Interviewer: The nanobody covers a surface of strands, loops and a helix edge on a Cysteiniphilum protein containing a polymerase beta nucleotidyltransferase domain. Numbering runs sequentially along each chain.

The target: MMNYGLNNYHIDEIHAILSLFPEIKTAVLFGSRAMGNYKEASDIDIALIGKEINFKVLINLKDQFENSNIPYFVDLVDYQTIASEALLEHIDEVGIIIYNSPSAD

The starting nanobody: EVQLVESGGGLVQAGGSLRLSCVASGIDSISYNLAWYRQPPGNERDWVATILGRLTSYADSVKGRFTVSRDNAKNTLYLQMNSLEPEDTATYYCWDQNRDIWGQGTLVTVSS

Backbone model:
């Protein structure tokens, strides 16, 4: 029921929003919510995987989250562009895959 | 040219096991982000499993029965399929998510 400080309605809405963007193939939760040391108002940190993800996709995705019922800031990163080895290691160690595209057709 | 080639499919009885391989060629190293999808006869291609580095995720229908793994030295992605059921019958495809490249598929037929 409680998943990373998010209820099922939040998780369902995150999935619905991500599914609007076929460019997004996989999404990985990281940061405090993935580690379990989040606070009530902690950001939702999501790394996005997909070859076709670009700046326009990120802006449009942020807009969807801002107009949603999700009451937390959603911090989005494009996995392909992560230069920080520390961040990549963090995601590898504590990351949780929360979304996979249900169909590739 | 970069190619993915699946193998290991075939006819197997229900309750049996198969190990699928996906070998990448034309590159120095296999991508960090890889997935298996399957297309049952007359249906759309459905997600089966994802491996991202050491992180794995599975469709509910295969959890506990299938295991995805990788061998970076061989540029190979594997899918170990146990306790196979007739509904697992499909063409299985590997997908390099970073390069957006699919293999040609390998057919798995599970007889009752």
């Amino acid at each position: 029921m409680m998943n990373y400080g998010l209820n099922n309605y939040h998780i369902d809405e995150i999935h619905a929003i991500l599914s609007l963007f076929p460019e997004i193939k996989t999404a990985v939760l990281f940061g405090s919510r993935a580690m379990g040391n989040y606070k009530e108002a902690s950001d939702i940190d999501i790394a996005l995987i997909g070859k076709e993800i670009n700046f326009k996709v990120l802006i449009n995705l942020k807009d969807q989250f801002e107009n949603s019922n999700i009451p937390y800031f959603v911090d989005l990163v494009d996995y392909q562009t992560i230069a920080s080895e520390a961040l990549l290691e963090h995601i590898d160690e504590v990351g949780i895959i929360i979304y996979n595209s249900p169909s590739a057709d | 040219e970069v190619q993915l080639v699946e193998s290991g499919g075939g006819l197997v009885q229900a309750g049996g096991s198969l190990r699928l391989s996906c070998v990448a060629s034309g590159i120095d190293s296999i991508s960090y982000n890889l997935a298996w999808y399957r297309q049952p006869p007359g249906n759309e291609r459905d997600w089966v499993a994802t491996i991202l580095g050491r992180l794995t995720s599975y469709a509910d229908s295969v959890k506990g029965r299938f295991t995805v793994s990788r061998d970076n030295a061989k540029n190979t992605l594997y899918l170990q399929m146990n306790s196979l059921e007739p509904e697992d019958t499909a063409t299985y495809y590997c997908w390099d998510q970073n390069r957006d490249i699919w293999g040609q598929g390998t057919l798995v037929t599970v007889s009752s």

How does it sit?

Designer: Its CDR2 lies over target Ile97, CDR1 reaches target Asp92, CDR3 approaches target Thr26 and Lys51, and the framework meets the target's C-terminal tail. All structures and outcomes here are computed, with no experiment behind them.

Interviewer: Each candidate is compared with the running best, initially this design. Does S57Y/Q97W damage the interface?

Designer: Yes, binding likely suffers. Ser57 in CDR2 rests on target Ile97 and hydrogen-bonds to target Asn100, while Gln97 in CDR3 hydrogen-bonds to target Thr26. With aromatics there, no reliable pose emerges. Bulk may be the problem, but neither substitution can be singled out.

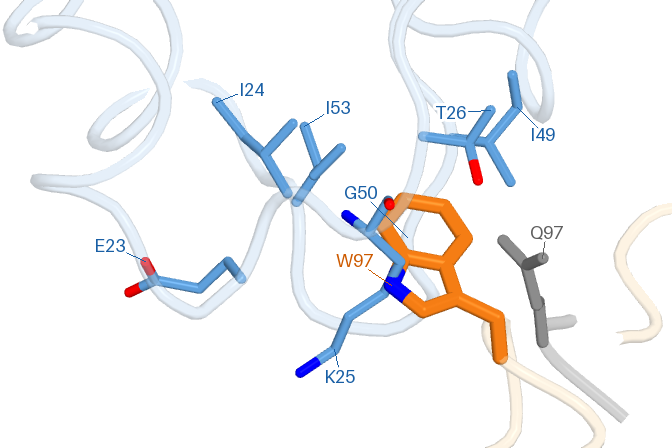
Q97W overlaid on the earlier pose near target Lys25, Thr26 and Ile49, with the old side chain gray, the new orange and target residues blue. Only one of the repeated predictions is pictured each time, with dashes for its possible hydrogen bonds; the text follows the consensus of the predictions, so the two can differ.

Interviewer: Does Q97R do anything to binding?

Designer: Yes, it is predicted to weaken it. The placement becomes uncertain. Arginine is longer than glutamine and positively charged, so it may be unable to reproduce the bond to target Thr26.

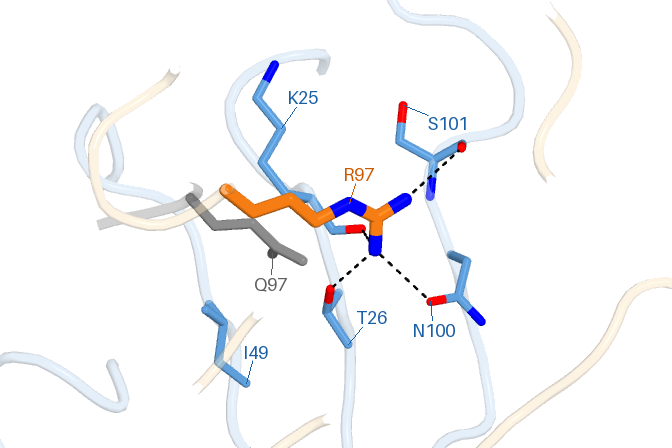
Q97R with target Lys25, Thr26 and Ile49.

Interviewer: What consequence does G53S have?

Designer: Predicted binding becomes weaker. Gly53 in CDR2 only grazes target Asp92, yet serine leaves the pose unresolved. That contact explains little; perhaps the loop needs glycine's backbone freedom.

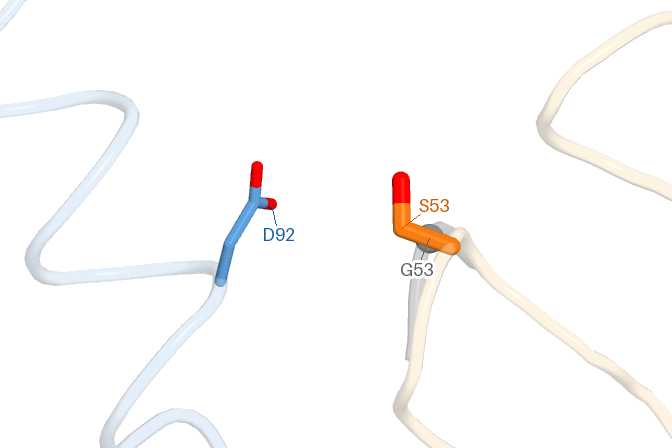
G53S with target Asp92.

Interviewer: How would you classify binding with D100Q: increased, decreased or unchanged?

Designer: Decreased, in the prediction. Asp100 in CDR3 lies against target Lys51, close to the like charge of target Glu52. Glutamine removes that repulsion, but yields no dependable pose. Attraction to the lysine may matter more.

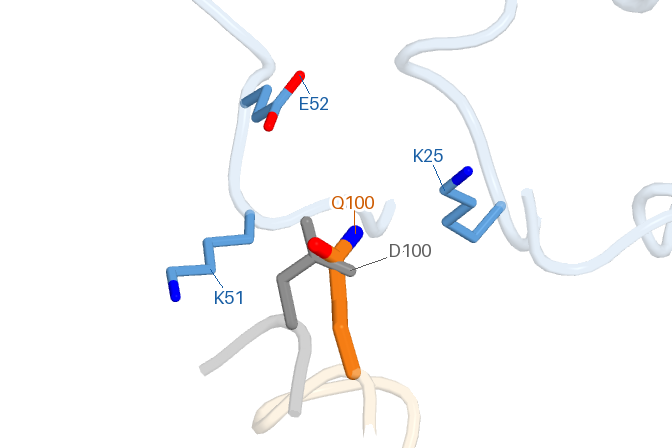
D100Q with target Lys25, Lys51 and Glu52.

Interviewer: Is R54K/L55F an upgrade or a downgrade?

Designer: A predicted downgrade. In CDR2, Arg54 forms a salt bridge with target Glu93, and Leu55 sits on target Gly95 and Ile97. The variant cannot be placed with confidence. Lysine's shorter reach or phenylalanine's bulk could be responsible.

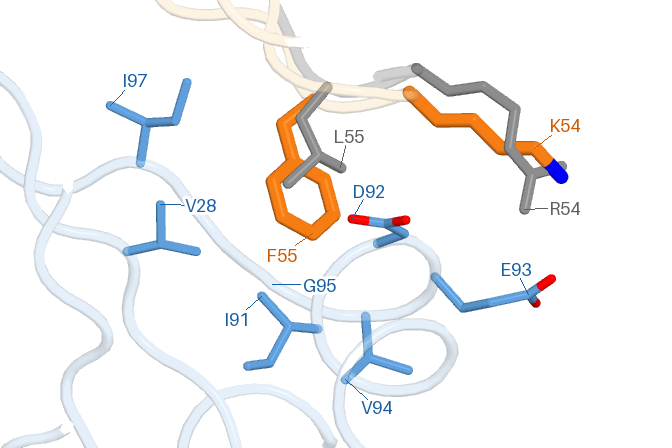
R54K/L55F with target Glu93, Gly95 and Ile97.

Interviewer: Does R99Y harm the interface?

Designer: No, binding likely holds about level. Arginine and tyrosine at this CDR3 position both merely brush target Lys51, so little seems at stake. The starting design remains the running best.

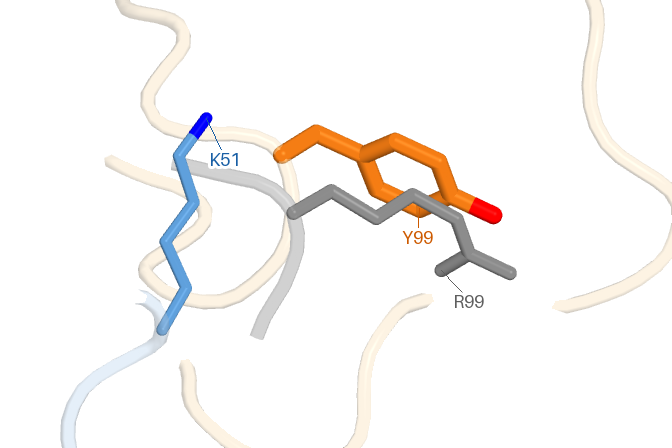
R99Y with target Lys51.

Interviewer: Does L55S affect binding at all?

Designer: Yes, it is predicted to strengthen it. Where leucine covers target Gly95 and Ile97, serine nestles against target Ile96 and Ile97 and hydrogen-bonds to the latter's backbone. Binder Leu52 also shifts from target Ile49 to Val28 and Ile97. A small hydroxyl side chain apparently suits this strand's exposed backbone. This becomes the running best.

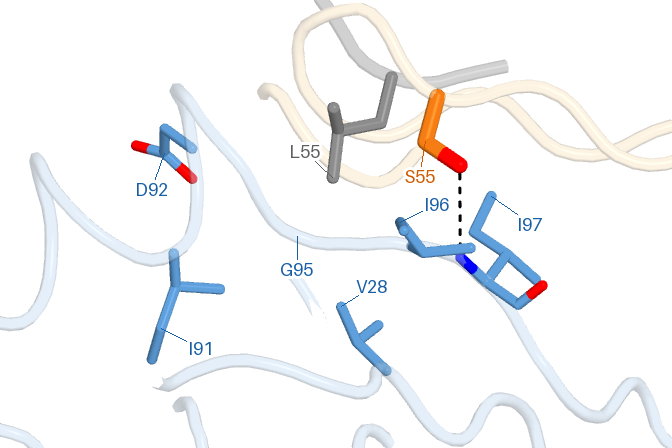
L55S with target Gly95, Ile96 and Ile97.

Interviewer: What follows from Q97R on this background?

Designer: Predicted binding becomes much weaker. Again, giving up glutamine's bond to target Thr26 leaves no trustworthy pose. The target's nearby Lys25 and Lys51 may make a positive charge unwelcome.

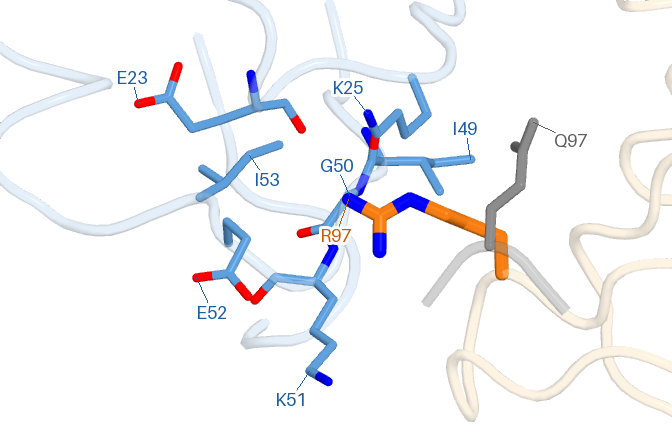
Q97R overlaid on the earlier pose near target Lys25, Ile49 and Lys51.

Interviewer: Does Y32H/T50N leave binding increased, decreased or unchanged?

Designer: Decreased, as modelled. Histidine in CDR1 leans on target Asp92, as tyrosine does. In CDR2, Asn50 keeps threonine's hydrogen bond to target Asn100 and adds one to Thr26, but loses the packing against target Ile97. That nonpolar contact may be worth more, though the histidine could also contribute.

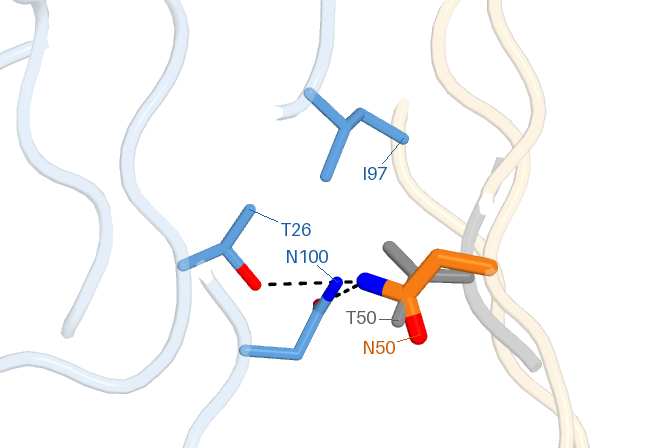
T50N with target Thr26, Ile97 and Asn100.

Interviewer: Is N98E a step up or down?

Designer: A step down, by prediction. Asn98 in CDR3 skims target Ile49, Tyr79 and Gln80, and glutamate skims only Tyr79. These faint contacts explain little, but an acid may be disfavored near target Asp92.

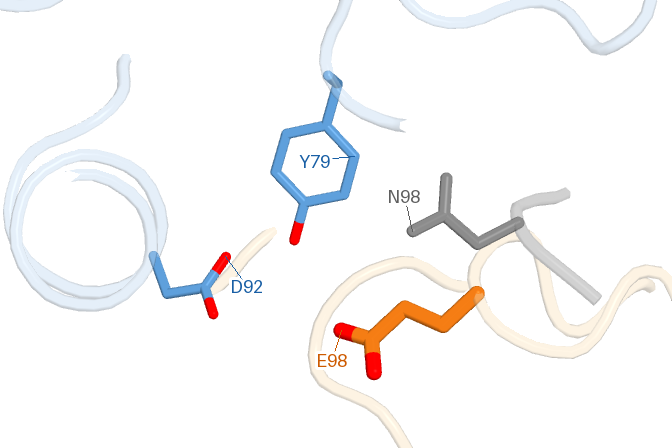
N98E with target Tyr79 and Asp92, the old binder overlaid on the new pose.

Interviewer: Would L52M/S55D damage the interface?

Designer: Yes, binding likely suffers badly. Leu52 fits against target Val28 and Ile97, and Ser55 bonds to the Ile97 backbone. With both replaced, the docking is uncertain. Methionine changes the shape and aspartate brings charge beside nonpolar residues; either could be the cause.

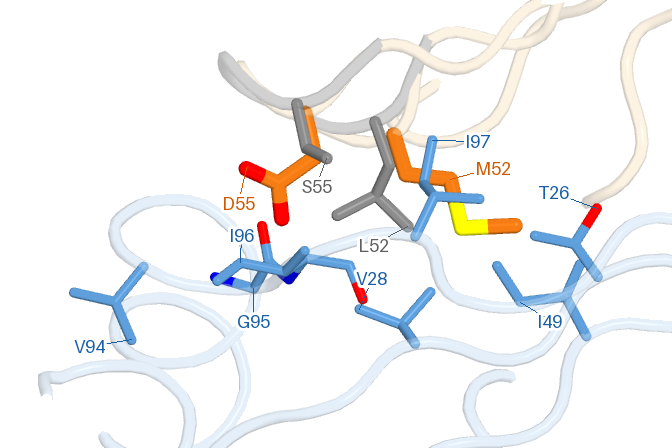
L52M/S55D overlaid on the earlier pose near target Val28, Ile96 and Ile97.

Interviewer: Does L52I/R99H make any difference?

Designer: Yes, it is predicted to weaken binding greatly, with no settled pose. Arg99 has no lasting target contact, so I suspect isoleucine's earlier branching disturbs Leu52's fit on target Val28 and Ile97. The pair cannot prove that.

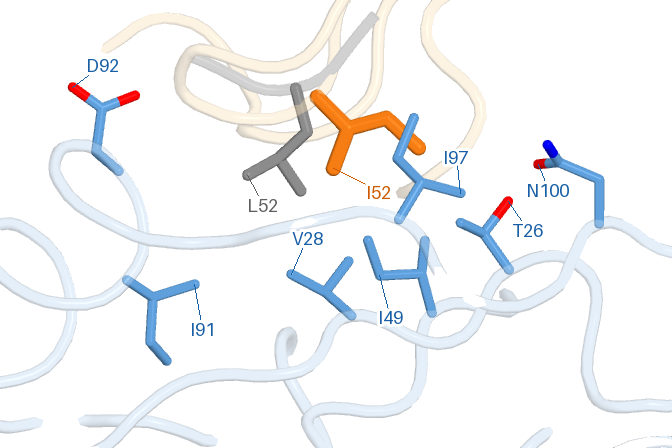
L52I with target Val28, Ile49 and Ile97.

Interviewer: What is the consequence of T50V?

Designer: Predicted binding becomes far weaker, and the pose is unreliable. Thr50 both presses on target Ile97 and hydrogen-bonds to target Asn100. Valine has nearly the same shape without the hydroxyl, which suggests that the bond matters.

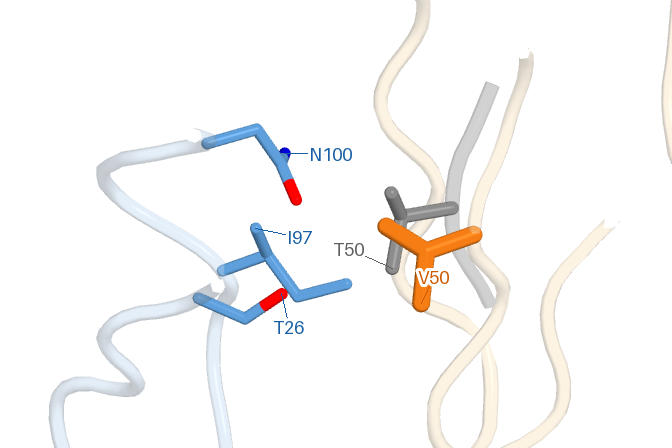
T50V with target Thr26, Ile97 and Asn100.

Interviewer: How do you classify the effect of S55W/D100N?

Designer: Predicted binding is sharply decreased, with no credible placement. Tryptophan puts a large ring where Ser55 bonds to the backbone of target Ile97. Asparagine removes the charge behind the salt bridge that binder Asp100 makes with target Lys51 in the running best. Both are plausible causes.

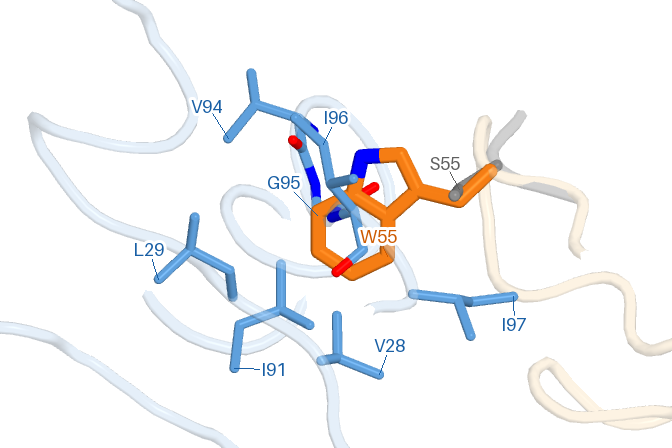
S55W overlaid on the earlier pose near target Gly95, Ile96 and Ile97.

Interviewer: Is Y32K/N98R an upgrade or a downgrade?

Designer: A predicted upgrade. Lys32 keeps tyrosine's contact with target Asp92 and adds a salt bridge to Glu93. Unlike the loosely touching asparagine, Arg98 lies along target Tyr79 and Leu88 and forms salt bridges with Glu85 and Asp92. Binder Asn33 gains packing and a hydrogen bond with target Tyr79, and binder Trp47 bonds to target Asn100. Positive charge seems to suit this acidic patch, though the credit cannot be divided. Both carry forward into the running best.

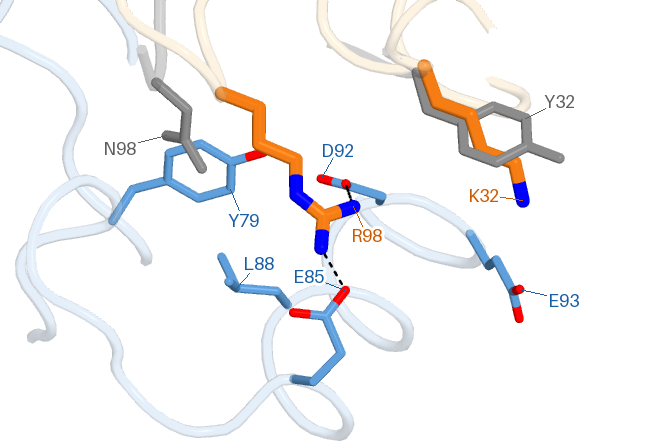
Y32K/N98R with target Tyr79, Glu85, Leu88, Asp92 and Glu93, the old binder overlaid on the new pose.

Interviewer: Does N33A hurt the interface?

Designer: No, it likely benefits binding greatly. Alanine in CDR1 gives up the hydrogen bond to target Tyr79 but still touches it. Meanwhile binder Arg98 gains hydrogen bonds to the backbone of target Tyr79, Gln80 and Ile82. The smaller residue may let the arginine settle in, outweighing losses that include binder Lys32's salt bridge to target Glu93. This is now the running best.

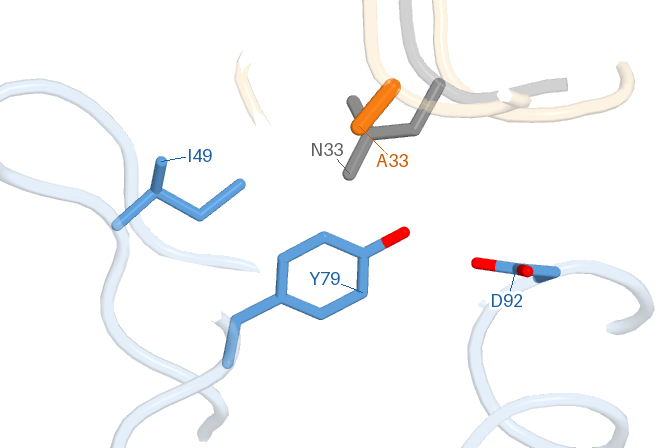
N33A with target Ile49, Tyr79 and Asp92.

Interviewer: Does I51L/D100Y do anything to binding?

Designer: Yes, it is predicted to weaken it severely. In CDR2, Leu51 loses isoleucine's faint contact with target Ile97. Asp100 by now only grazes target Lys51 and Gln80, whereas tyrosine packs against both and Gly50, bonding to the Gly50 and Lys51 backbone. But binder Trp47 loses its packing on target Pro102, and binder Ser55 on target Ile96. The local gain may come at the cost of the wider fit, with either substitution to blame.

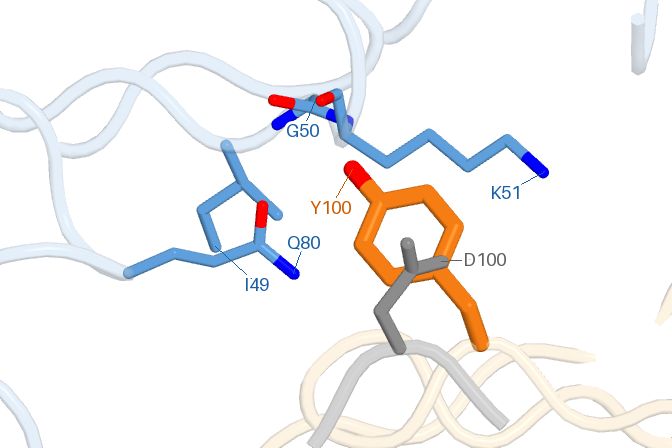
D100Y with target Gly50, Lys51 and Gln80.

Interviewer: What does L52F do?

Designer: Predicted binding becomes much weaker. Leu52 is tucked against target Val28, Gly95 and Ile97, and phenylalanine gives no convincing pose. Together with the methionine and isoleucine variants, this suggests the site needs leucine's shape as well as its nonpolar character.

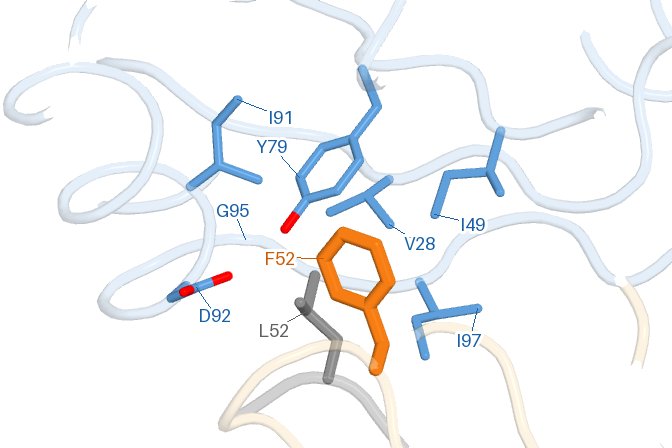
L52F with target Val28, Gly95 and Ile97.

Interviewer: With Q97V, is binding increased, decreased or unchanged?

Designer: Decreased, according to the prediction. Valine keeps glutamine's contact with target Ile49 and its main-chain bond to Gln80, and adds packing on Tyr79 and Gln80, but cannot bond to Thr26. Binder Thr50 picks up that partner, while binder Tyr37 and Arg45 lose contacts with target Ala104. Extra packing apparently does not replace glutamine's polar reach.

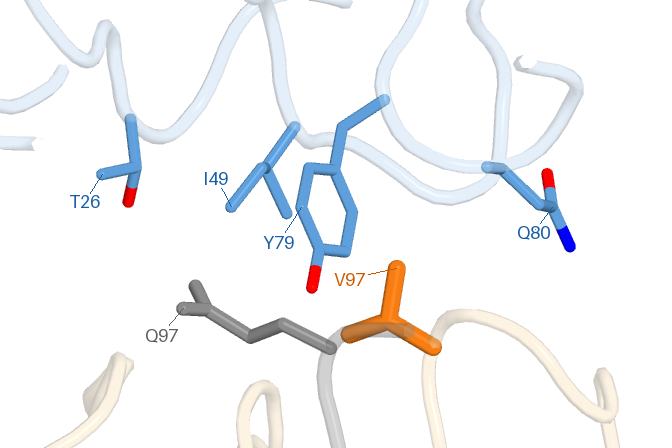
Q97V with target Thr26, Ile49, Tyr79 and Gln80.

Interviewer: Which design is best overall?

Designer: The one carrying Y32K/N33A/L55S/N98R. Its modelled interface is confident, and its predicted binding is far better than at the start.

Its sequence: EVQLVESGGGLVQAGGSLRLSCVASGIDSISKALAWYRQPPGNERDWVATILGRSTSYADSVKGRFTVSRDNAKNTLYLQMNSLEPEDTATYYCWDQRRDIWGQGTLVTVSS

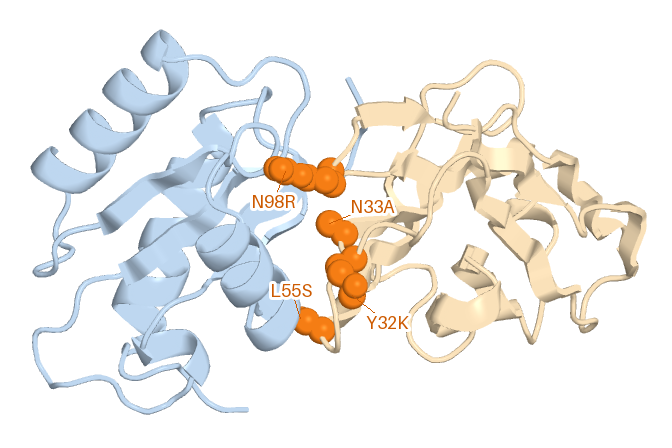
The final complex, with the target pale blue, the binder pale orange and side chains that differ from the start as orange spheres.

Interviewer: What does this target want from a binder?

Designer: Around target Ile97, the predictions favor a closely fitted CDR2: threonine at 50 for packing and a bond to target Asn100, leucine at 52, glycine at 53 and serine at 55 to reach the target backbone. Binder Ser57 also bonds to that asparagine, and framework Tyr37, Arg45 and Trp47 hold the target's tail.

In CDR3 they favor glutamine at 97 for target Thr26, and arginine at 98 for the region around target Tyr79, with a small alanine at CDR1 position 33. Lysine at 32 accompanies the arginine, though its own contribution is unresolved. Aspartate is best kept at 100, while 99 tolerates tyrosine.

The predictions argue against aromatic bulk at 52, losing the hydroxyl at 50, an acid at 98, and arginine or valine at 97. Added contacts seem to pay only when the rest of the interface stays seated.